# Fitting a nanobody to PH0883

A surface that mixes charged and nonpolar side chains poses a chemical problem. Covering the nonpolar groups is generally favourable, but covering a charge strips away water that a binder must somehow replace. Here a nanobody meets such a surface on PH0883, an iron-sulfur cluster assembly SufBD family protein from Pyrococcus horikoshii. Every structure and every change in binding below is computed, not measured.

The target sequence is: MLLNGEDGSMTIKINHVKEYEALVEIYKKEGLDTSLFGNRIAAIIISGDKIIGLNSVPGVKIRGEEVENGVKADIEIADNVKLPFPIHLCTGYLRSEGYQKVIFNIKIGKNSIVKFTSHCIFPYAKDFSHEALTSIKVGENSWVSYEDEHIHGEGVRMISKTEIELNKNARYTGKFSLTKHRAKELKLEMIANLGERSVLELESKVKAVKDDSVEVREVAYLKGAYSRANLKSTVIAFDEARANVVNEAYGFGDYAKGHVECHEIVKGNADVQTVPLLRVKNDKAELTHEASIGRINEAQLMQLMAKGLTDEEATELIIRGLLGEY

The starting nanobody is: EVQLVESGGGLVQPGGSLTLSCAASGFTFSSYALGWYRQAPGKKRELVAGITSGGSTVYMDSVKGRFTISRDNAKNSVYLQMNSLRAEDTAVYYCAKITWYRGSYDYWGQGTLVTVSS

The predicted pose of the binder on its target:
């Protein structure tokens, strides 16, 4: 079934009001921005294999299709669109077990400035598999930011693949965060193709605990002249967690410039491996790499907490100190 | 399945003493730092005392010299000896492992109430 928010208001199917309200309450409990459910926000709200909210705004068309075990959505931003509010992508699964597949096809026109705020909301998951396929094509001179923060239960297995295509002078800034909730099993892959004078900034931050298994692969193909990429991965790993991070940059264009940053914060018996893969294919391209590894001191953490900081606040301070800046 | 069960609270006079106990299960106890936290009505929960996996201790300033934290790895237990109690020590006391991971709703027990009143 295809749903369309043609009148500019959020469309809620009658039989899903309880799931919609449950998602809003989870946002509130977790400190996420509930104004993203407002009438002026272009949005698609998914629960399981159902579209429970859909809204388009001038310059943004969102079309969704319910499919077996999930949703396919096409999101189109017109030329010359500068949105004052983010586009909201909410992917929910409120049962403890199952499978969900979501496919997003996002096309941004020329000379546009847009922000996406994406949340995956799986708070009760104990044995749940999630597969996400995202294609993002950014038109000439457009600037896209994409922030993705997840709420997971204790048993999520997630595979996420994102392909990004940047046209001339396009800019993409992407942030992924899964640090407040259990990763359990995470495979994250982001592959970007950069046109002339385009700019890519990707930042991923993942915390792995207990027996979590995390794989992150970020790839930048700097095809255009003067293209620039900065890939930053931060892995915080405790207990017996395992993490493998591969950051790749390929310098094809004249004066292409890429930088890869890998940061590890390790405690206990965790095993973290970070691998930069840099290939210069043009004598005028420059690729660089930076890595840091820090070990957390329990006494320092406790001293900060004894002075009134929460566990989270003290953690952030120690991480900033280990990384030199935040 | 982390479980932490606090006990030993009660009503005491100012200047009195209490020993709090915490029985832990569901994790490798000897590998984690443990802490005693407290929360008075209308106040934020705060760390009172902590003990590393290696036995080193940390205390908030207002309880230094009065409270002693200890652990028994064979019994998966952590203790808080509270001496010279004051009215401002009145709170519900909670035991928790000290960790970066706070995403679970099951990290806190019911706590044990300590009331210091003349």

Numbering runs sequentially along each chain, with no antibody scheme, and residues belong to the binder unless marked as the target's. Each round modifies the best design so far, called the reference, and is judged against it.

## The binding loops

The starting nanobody has no reliably modelled position on the target, so its residues have no contacts to assign. How does putting arginine in place of Tyr32 and alanine in place of Gly35, both in CDR1, alter the interaction?

The predicted interaction is just as poor. Neither version settles into a credible complex, so the starting design remains the reference.

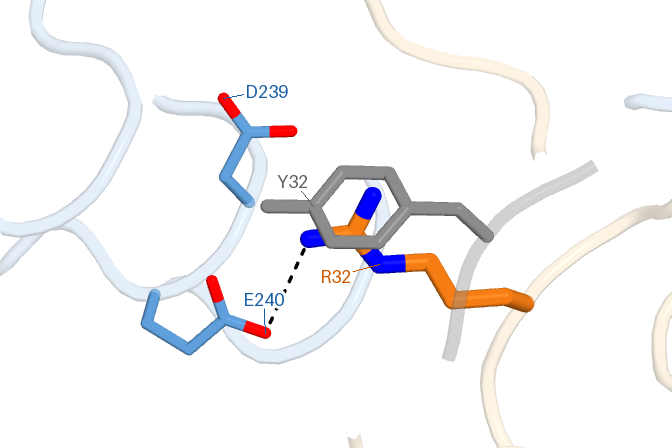
Arginine (orange) in place of Tyr32 (gray), with target Asp239 and Glu240 (blue). In every panel, a dashed line is a polar contact in that particular model; a bond that most other predictions lack is treated as absent in the text.

The next round puts phenylalanine in place of Thr52 in CDR2, and lysine, glutamate and arginine in place of Thr99, Trp100 and Tyr101 in CDR3. With no contacts to go on, what would you expect this to do to binding?

Probably nothing: the design is predicted to fare equally badly. Its placement stays uncertain, and the substitutions are dropped.

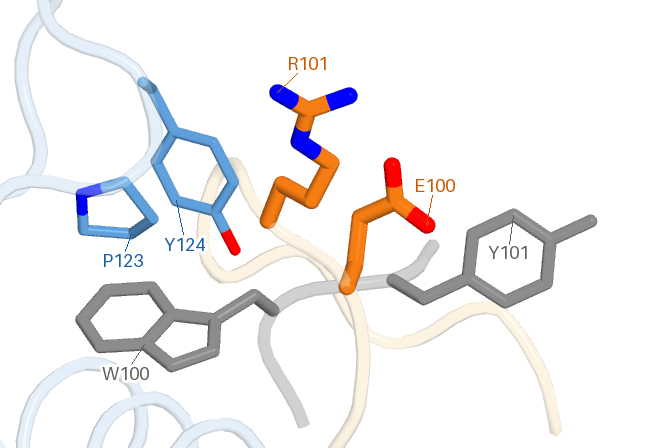
Glutamate and arginine in place of Trp100 and Tyr101, with target Pro123 and Tyr124 and the old binder laid onto the new pose.

Still without a defined interface, CDR3 takes alanine in place of Lys97, lysine in place of Ile98, leucine in place of Thr99 and tryptophan in place of Tyr105. Would the nanobody bind better or worse?

Better, by prediction, and this becomes the reference. Lys98 forms a salt bridge with target Asp311, and Trp105 rests against target Met305, while Ala97 and Leu99 make no lasting target contact. A charge pair and a broad ring against methionine plausibly anchor the loop, although no substitution can be credited alone.

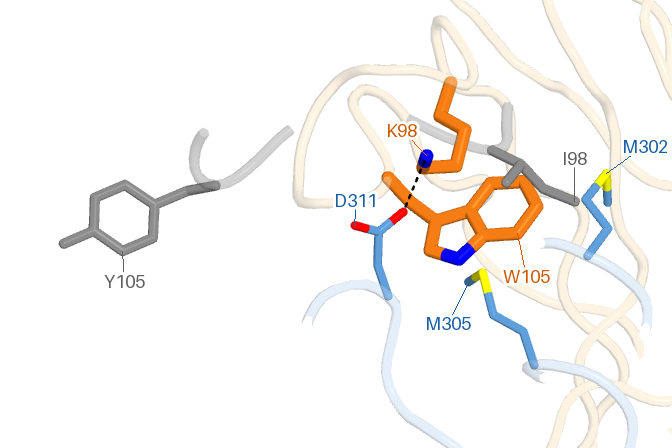
Tryptophan in place of Tyr105 and lysine in place of Ile98, with target Met302, Met305 and Asp311 and the old binder laid onto the new pose.

## The target's helical face

Ser53 now hydrogen-bonds to target Glu298, and Val58 lies against target Met302, Gln303 and Ala306. Trp100 touches target Lys267, Ile296, Glu298 and Leu301, while Trp105 covers target Met305. How would you characterise the effect of lysine in place of Ser53, threonine in place of Val58, aspartate in place of Trp100 and leucine in place of Trp105?

Strongly unfavourable: predicted binding suffers greatly, and the reference stands. The nanobody no longer has a dependable placement. Removing both large rings probably costs nonpolar packing, and Asp100 may be repelled by target Glu298, but these causes cannot be separated.

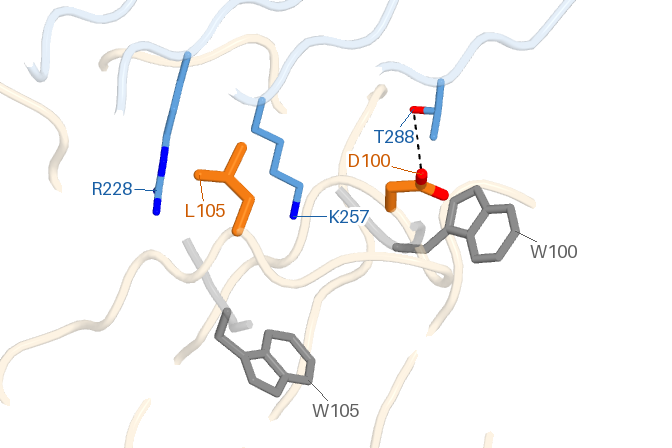
Aspartate and leucine in place of Trp100 and Trp105, with target Arg228, Lys257 and Thr288 and the old binder laid onto the new pose.

In the reference, Ala33 touches target Met302, Ser56 grazes target Ala299, Gly103 brushes target Asp311, and Ser104 has no steady partner. How is the interaction altered by serine in place of Ala33, threonine in place of Ser56, proline in place of Gly103 and glycine in place of Ser104?

The modelled interaction is enhanced, and all four substitutions carry forward. Ser33 keeps the methionine contact and adds a hydrogen bond to target Glu298. Thr56 sits against target Ala299, Pro103 meets target Glu312, and Gly104 makes a backbone hydrogen bond with target Asp311. Together these gains seem to outweigh the contacts that Val58, Trp100 and Tyr101 lose with target Ala306, Leu301 and Asp239, respectively.

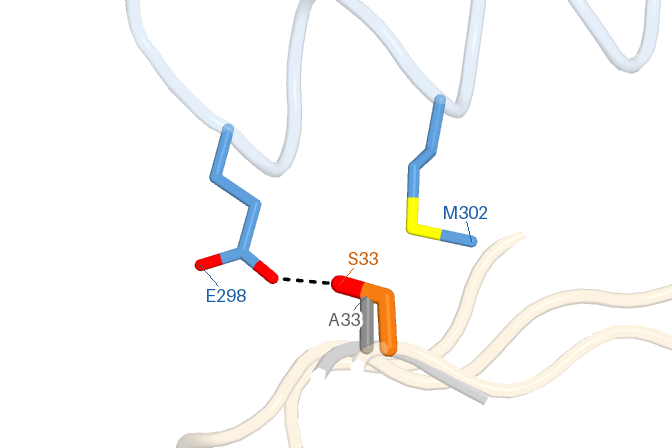
Serine in place of Ala33, with target Glu298 and Met302.

Tyr59 makes a backbone hydrogen bond with target Gln303. Trp100 nestles among target Lys267, Gly268, Ile296 and Glu298, and Trp105 remains on target Met305. What would you expect from proline in place of Tyr59, arginine in place of Trp100 and tyrosine in place of Trp105?

Binding is expected to weaken sharply, so the reference is kept. No convincing complex emerges. Proline lacks a backbone NH and may distort its strand, while arginine and tyrosine may fill the tryptophans' spaces poorly. Any of these could contribute.

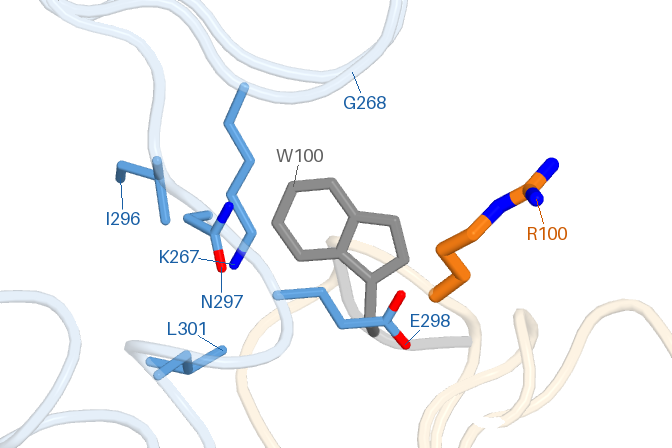
Arginine in place of Trp100, with target Lys267, Gly268, Ile296, Asn297, Glu298 and Leu301.

## Around target Glu298

Ser53 holds target Glu298 through side-chain and backbone hydrogen bonds, while framework Lys64 has no steady target contact. Would binding be better or worse with arginine in place of Ser53 and glutamate in place of Lys64?

Neither: it is predicted to be similar, and the reference stays. Arg53 keeps the backbone bond, lies along target Glu298 and forms a salt bridge with it. Tyr101 gains contact with target Asp239 and a hydrogen bond to target Glu240, while Glu64 finds no target partner. The cost of desolvating and ordering arginine may offset the gains.

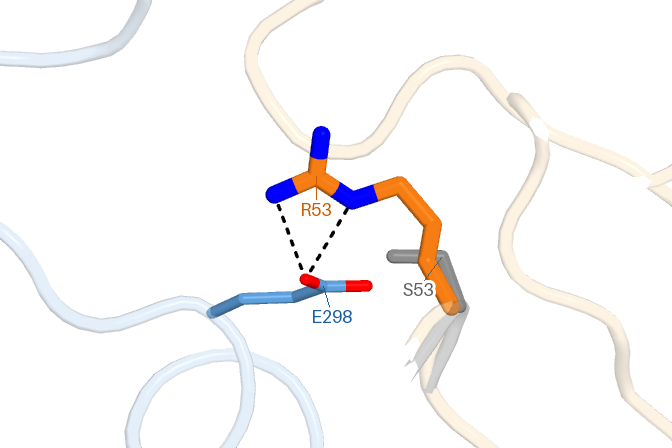
Arginine in place of Ser53, with target Glu298.

Ser33 hydrogen-bonds to target Glu298 and touches target Met302, and Tyr101 lies against target Lys267 and Gly268. What is the effect of alanine in place of Ser33 and phenylalanine in place of Tyr101?

Unfavourable: computed binding suffers, and neither is kept. Each substitution removes a hydroxyl. Both residues retain their packing, but Ala33 cannot make the hydrogen bond. That is the visible loss, although this round alone cannot say which hydroxyl matters.

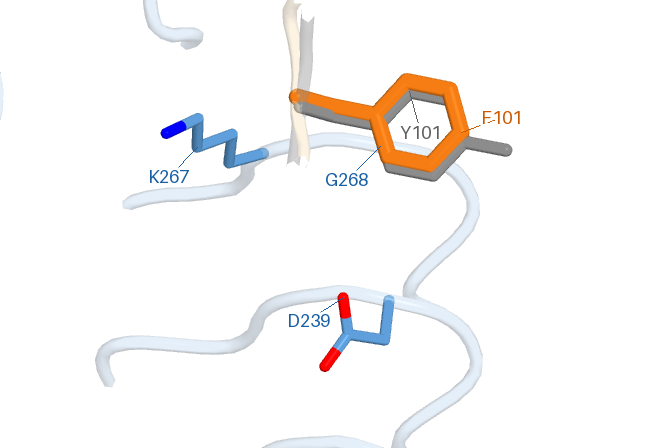
Phenylalanine in place of Tyr101, with target Asp239, Lys267 and Gly268.

Alanine again goes in place of Ser33, the partner of target Glu298 and Met302, this time with glutamate in place of the noncontacting Lys64. How does this alter the interaction?

It leaves the predicted interaction essentially unaltered, and the reference holds. Ala33 again keeps its packing and loses the hydrogen bond, so that bond appears dispensable. Unless Glu64 compensates from a distance, the previous decline points toward Phe101, though its unchanged contacts do not explain why.

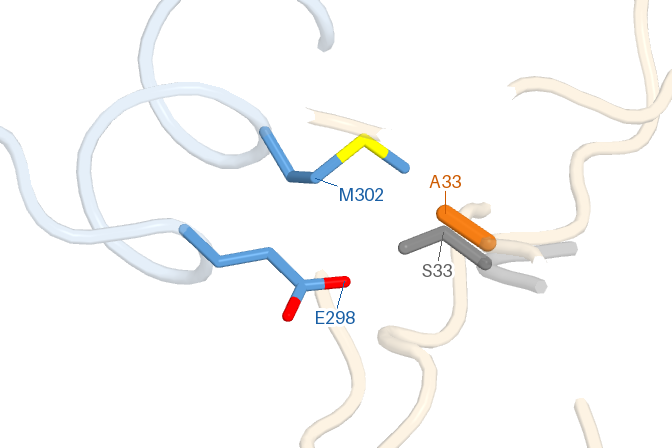
Alanine in place of Ser33, with target Glu298 and Met302.

What would you expect from threonine alone in place of Ser33, beside the same target glutamate and methionine?

Probably little change: modelled binding is about the same, and the reference is retained. Thr33 preserves both the hydrogen bond to target Glu298 and the contact with target Met302. The position seems to accept several small side chains.

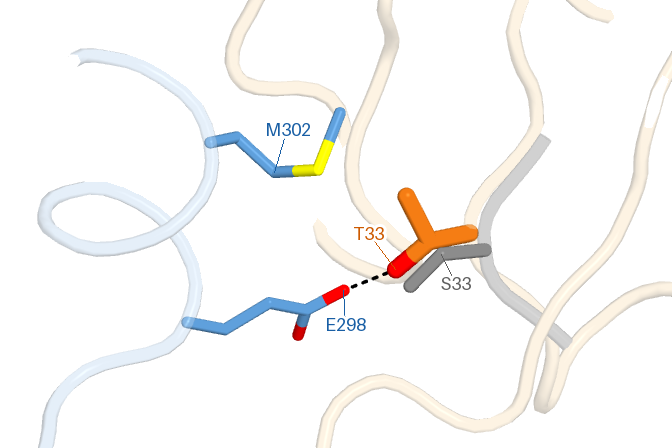
Threonine in place of Ser33, with target Glu298 and Met302.

Ser33 and Ser53 both bond to target Glu298, Gly104 has its backbone bond with target Asp311, and Ser31 and Lys64 lack steady target contacts. This round puts lysine in place of Ser31, threonine in place of Ser33, arginine in place of Ser53, glutamate in place of Lys64 and asparagine in place of Gly104. Would the nanobody bind better or worse?

Better, according to the prediction, and the whole set enters the reference. Thr33 keeps its contacts, and Arg53 adds its salt bridge to target Glu298. Val58 regains target Ala306, and Tyr101 reaches target Asp239 and hydrogen-bonds to target Glu240. Lys31, Glu64 and Asn104 have no steady target partners. The substitutions at 33, 53 and 64 looked neutral earlier, so the gain may come from the combination or from indirect effects of Lys31 or Asn104.

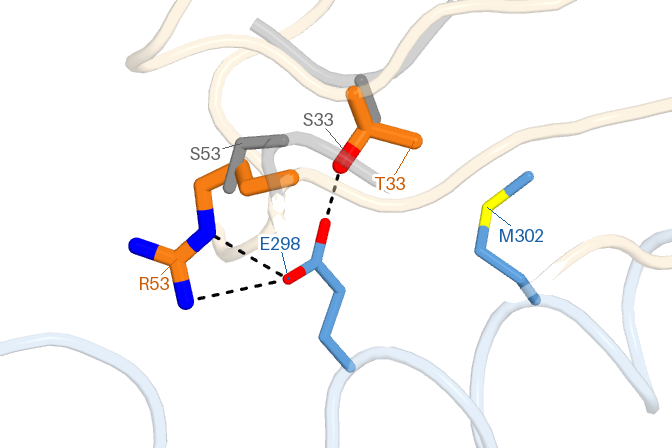
Threonine in place of Ser33 and arginine in place of Ser53, with target Glu298 and Met302.

Arg53 now lies along target Glu298 and pairs with its charge. How would you characterise the effect of serine back in place of Arg53?

Neutral: predicted binding is about the same, and the reference keeps arginine. Ser53 retains the backbone bond and replaces the salt bridge with a hydrogen bond. Thr52 loses target Ala299, and Tyr101 loses target Asp239 and Glu240. Neither these contacts nor the salt bridge therefore seems necessary for the preceding gain.

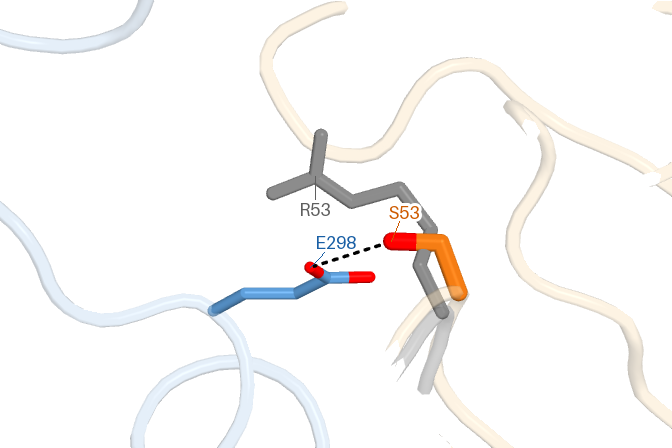
Serine in place of Arg53, with target Glu298.

## CDR3 and the target's loops

Thr56 touches target Ala299, and Trp100 lies among target Lys267, Gly268, Ile296 and Glu298. How do tyrosine in place of Thr56 and asparagine in place of Trp100 alter the interaction?

The computed interaction is greatly diminished, and both are discarded. The nanobody's placement becomes uncertain again. Asparagine, like aspartate and arginine, probably cannot replace tryptophan's broad nonpolar face, although a bulky Tyr56 could also crowd the target helix.

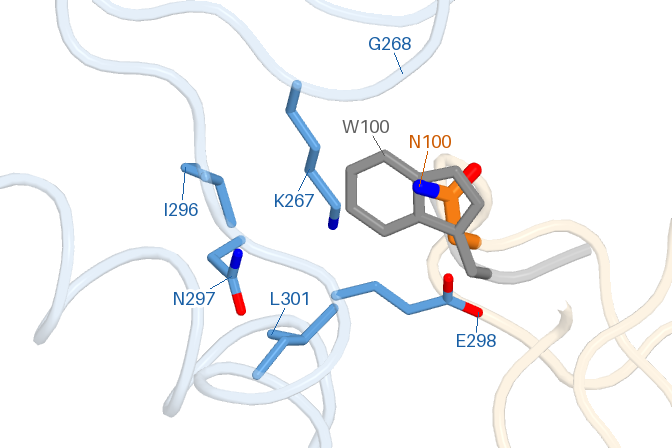
Asparagine in place of Trp100, with target Lys267, Gly268, Ile296, Asn297, Glu298 and Leu301.

Lys31 has no steady target partner, and Arg102 only skims target Asp311. What would you expect from arginine in place of Lys31 and lysine in place of Arg102?

Probably nothing: predicted binding is similar, and the reference is unchanged. Lys102 forms a salt bridge with target Asp239 to no evident benefit, perhaps because water competes well for both charges.

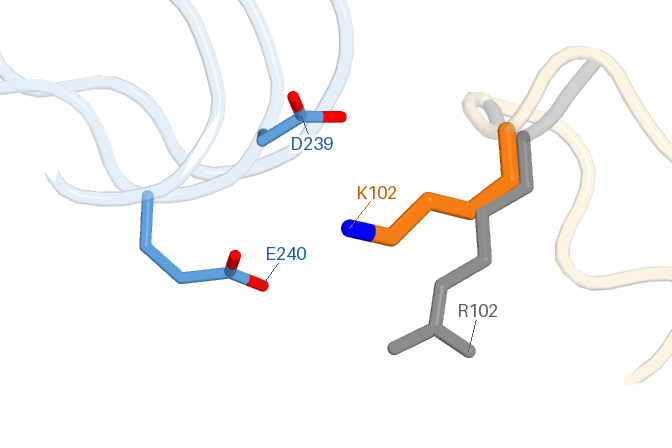
Lysine in place of Arg102, with target Asp239 and Glu240.

## The whole interface

The best design overall comes from the eleventh round and includes the changes accumulated through the third and fifth. It is predicted to bind far better than the start, with moderate confidence in the modelled interface.

Its sequence is: EVQLVESGGGLVQPGGSLTLSCAASGFTFSKYTLGWYRQAPGKKRELVAGITRGGTTVYMDSVEGRFTISRDNAKNSVYLQMNSLRAEDTAVYYCAAKLWYRPNWDYWGQGTLVTVSS

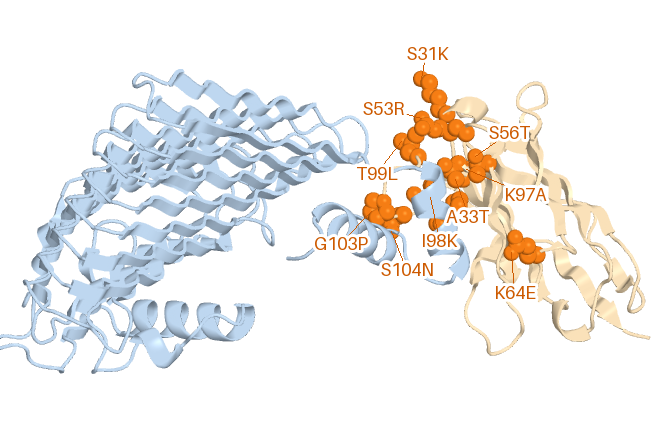
The final complex, with the target pale blue, the binder pale orange and side chains that differ from the start as orange spheres.

The predictions favour nonpolar cover for the target's helical face, with Leu47, Val58 and Trp105 spread over target Met302, Met305 and Ala306, and Thr52 and Thr56 against target Ala299. Complementary charges accompany this packing: Lys98 pairs with target Asp311, and Asp61 with target Lys307. Beside target Lys267 and Gly268, they favour tryptophan at 100 and, more tentatively, tyrosine over phenylalanine at 101.

Near target Glu298 the predictions allow more freedom, accepting alanine, serine or threonine at 33 and serine or arginine at 53, and an added salt bridge brings no assured gain. They argue most against trading Trp100 for a polar or charged side chain. Every large predicted loss includes such a substitution, although always alongside others.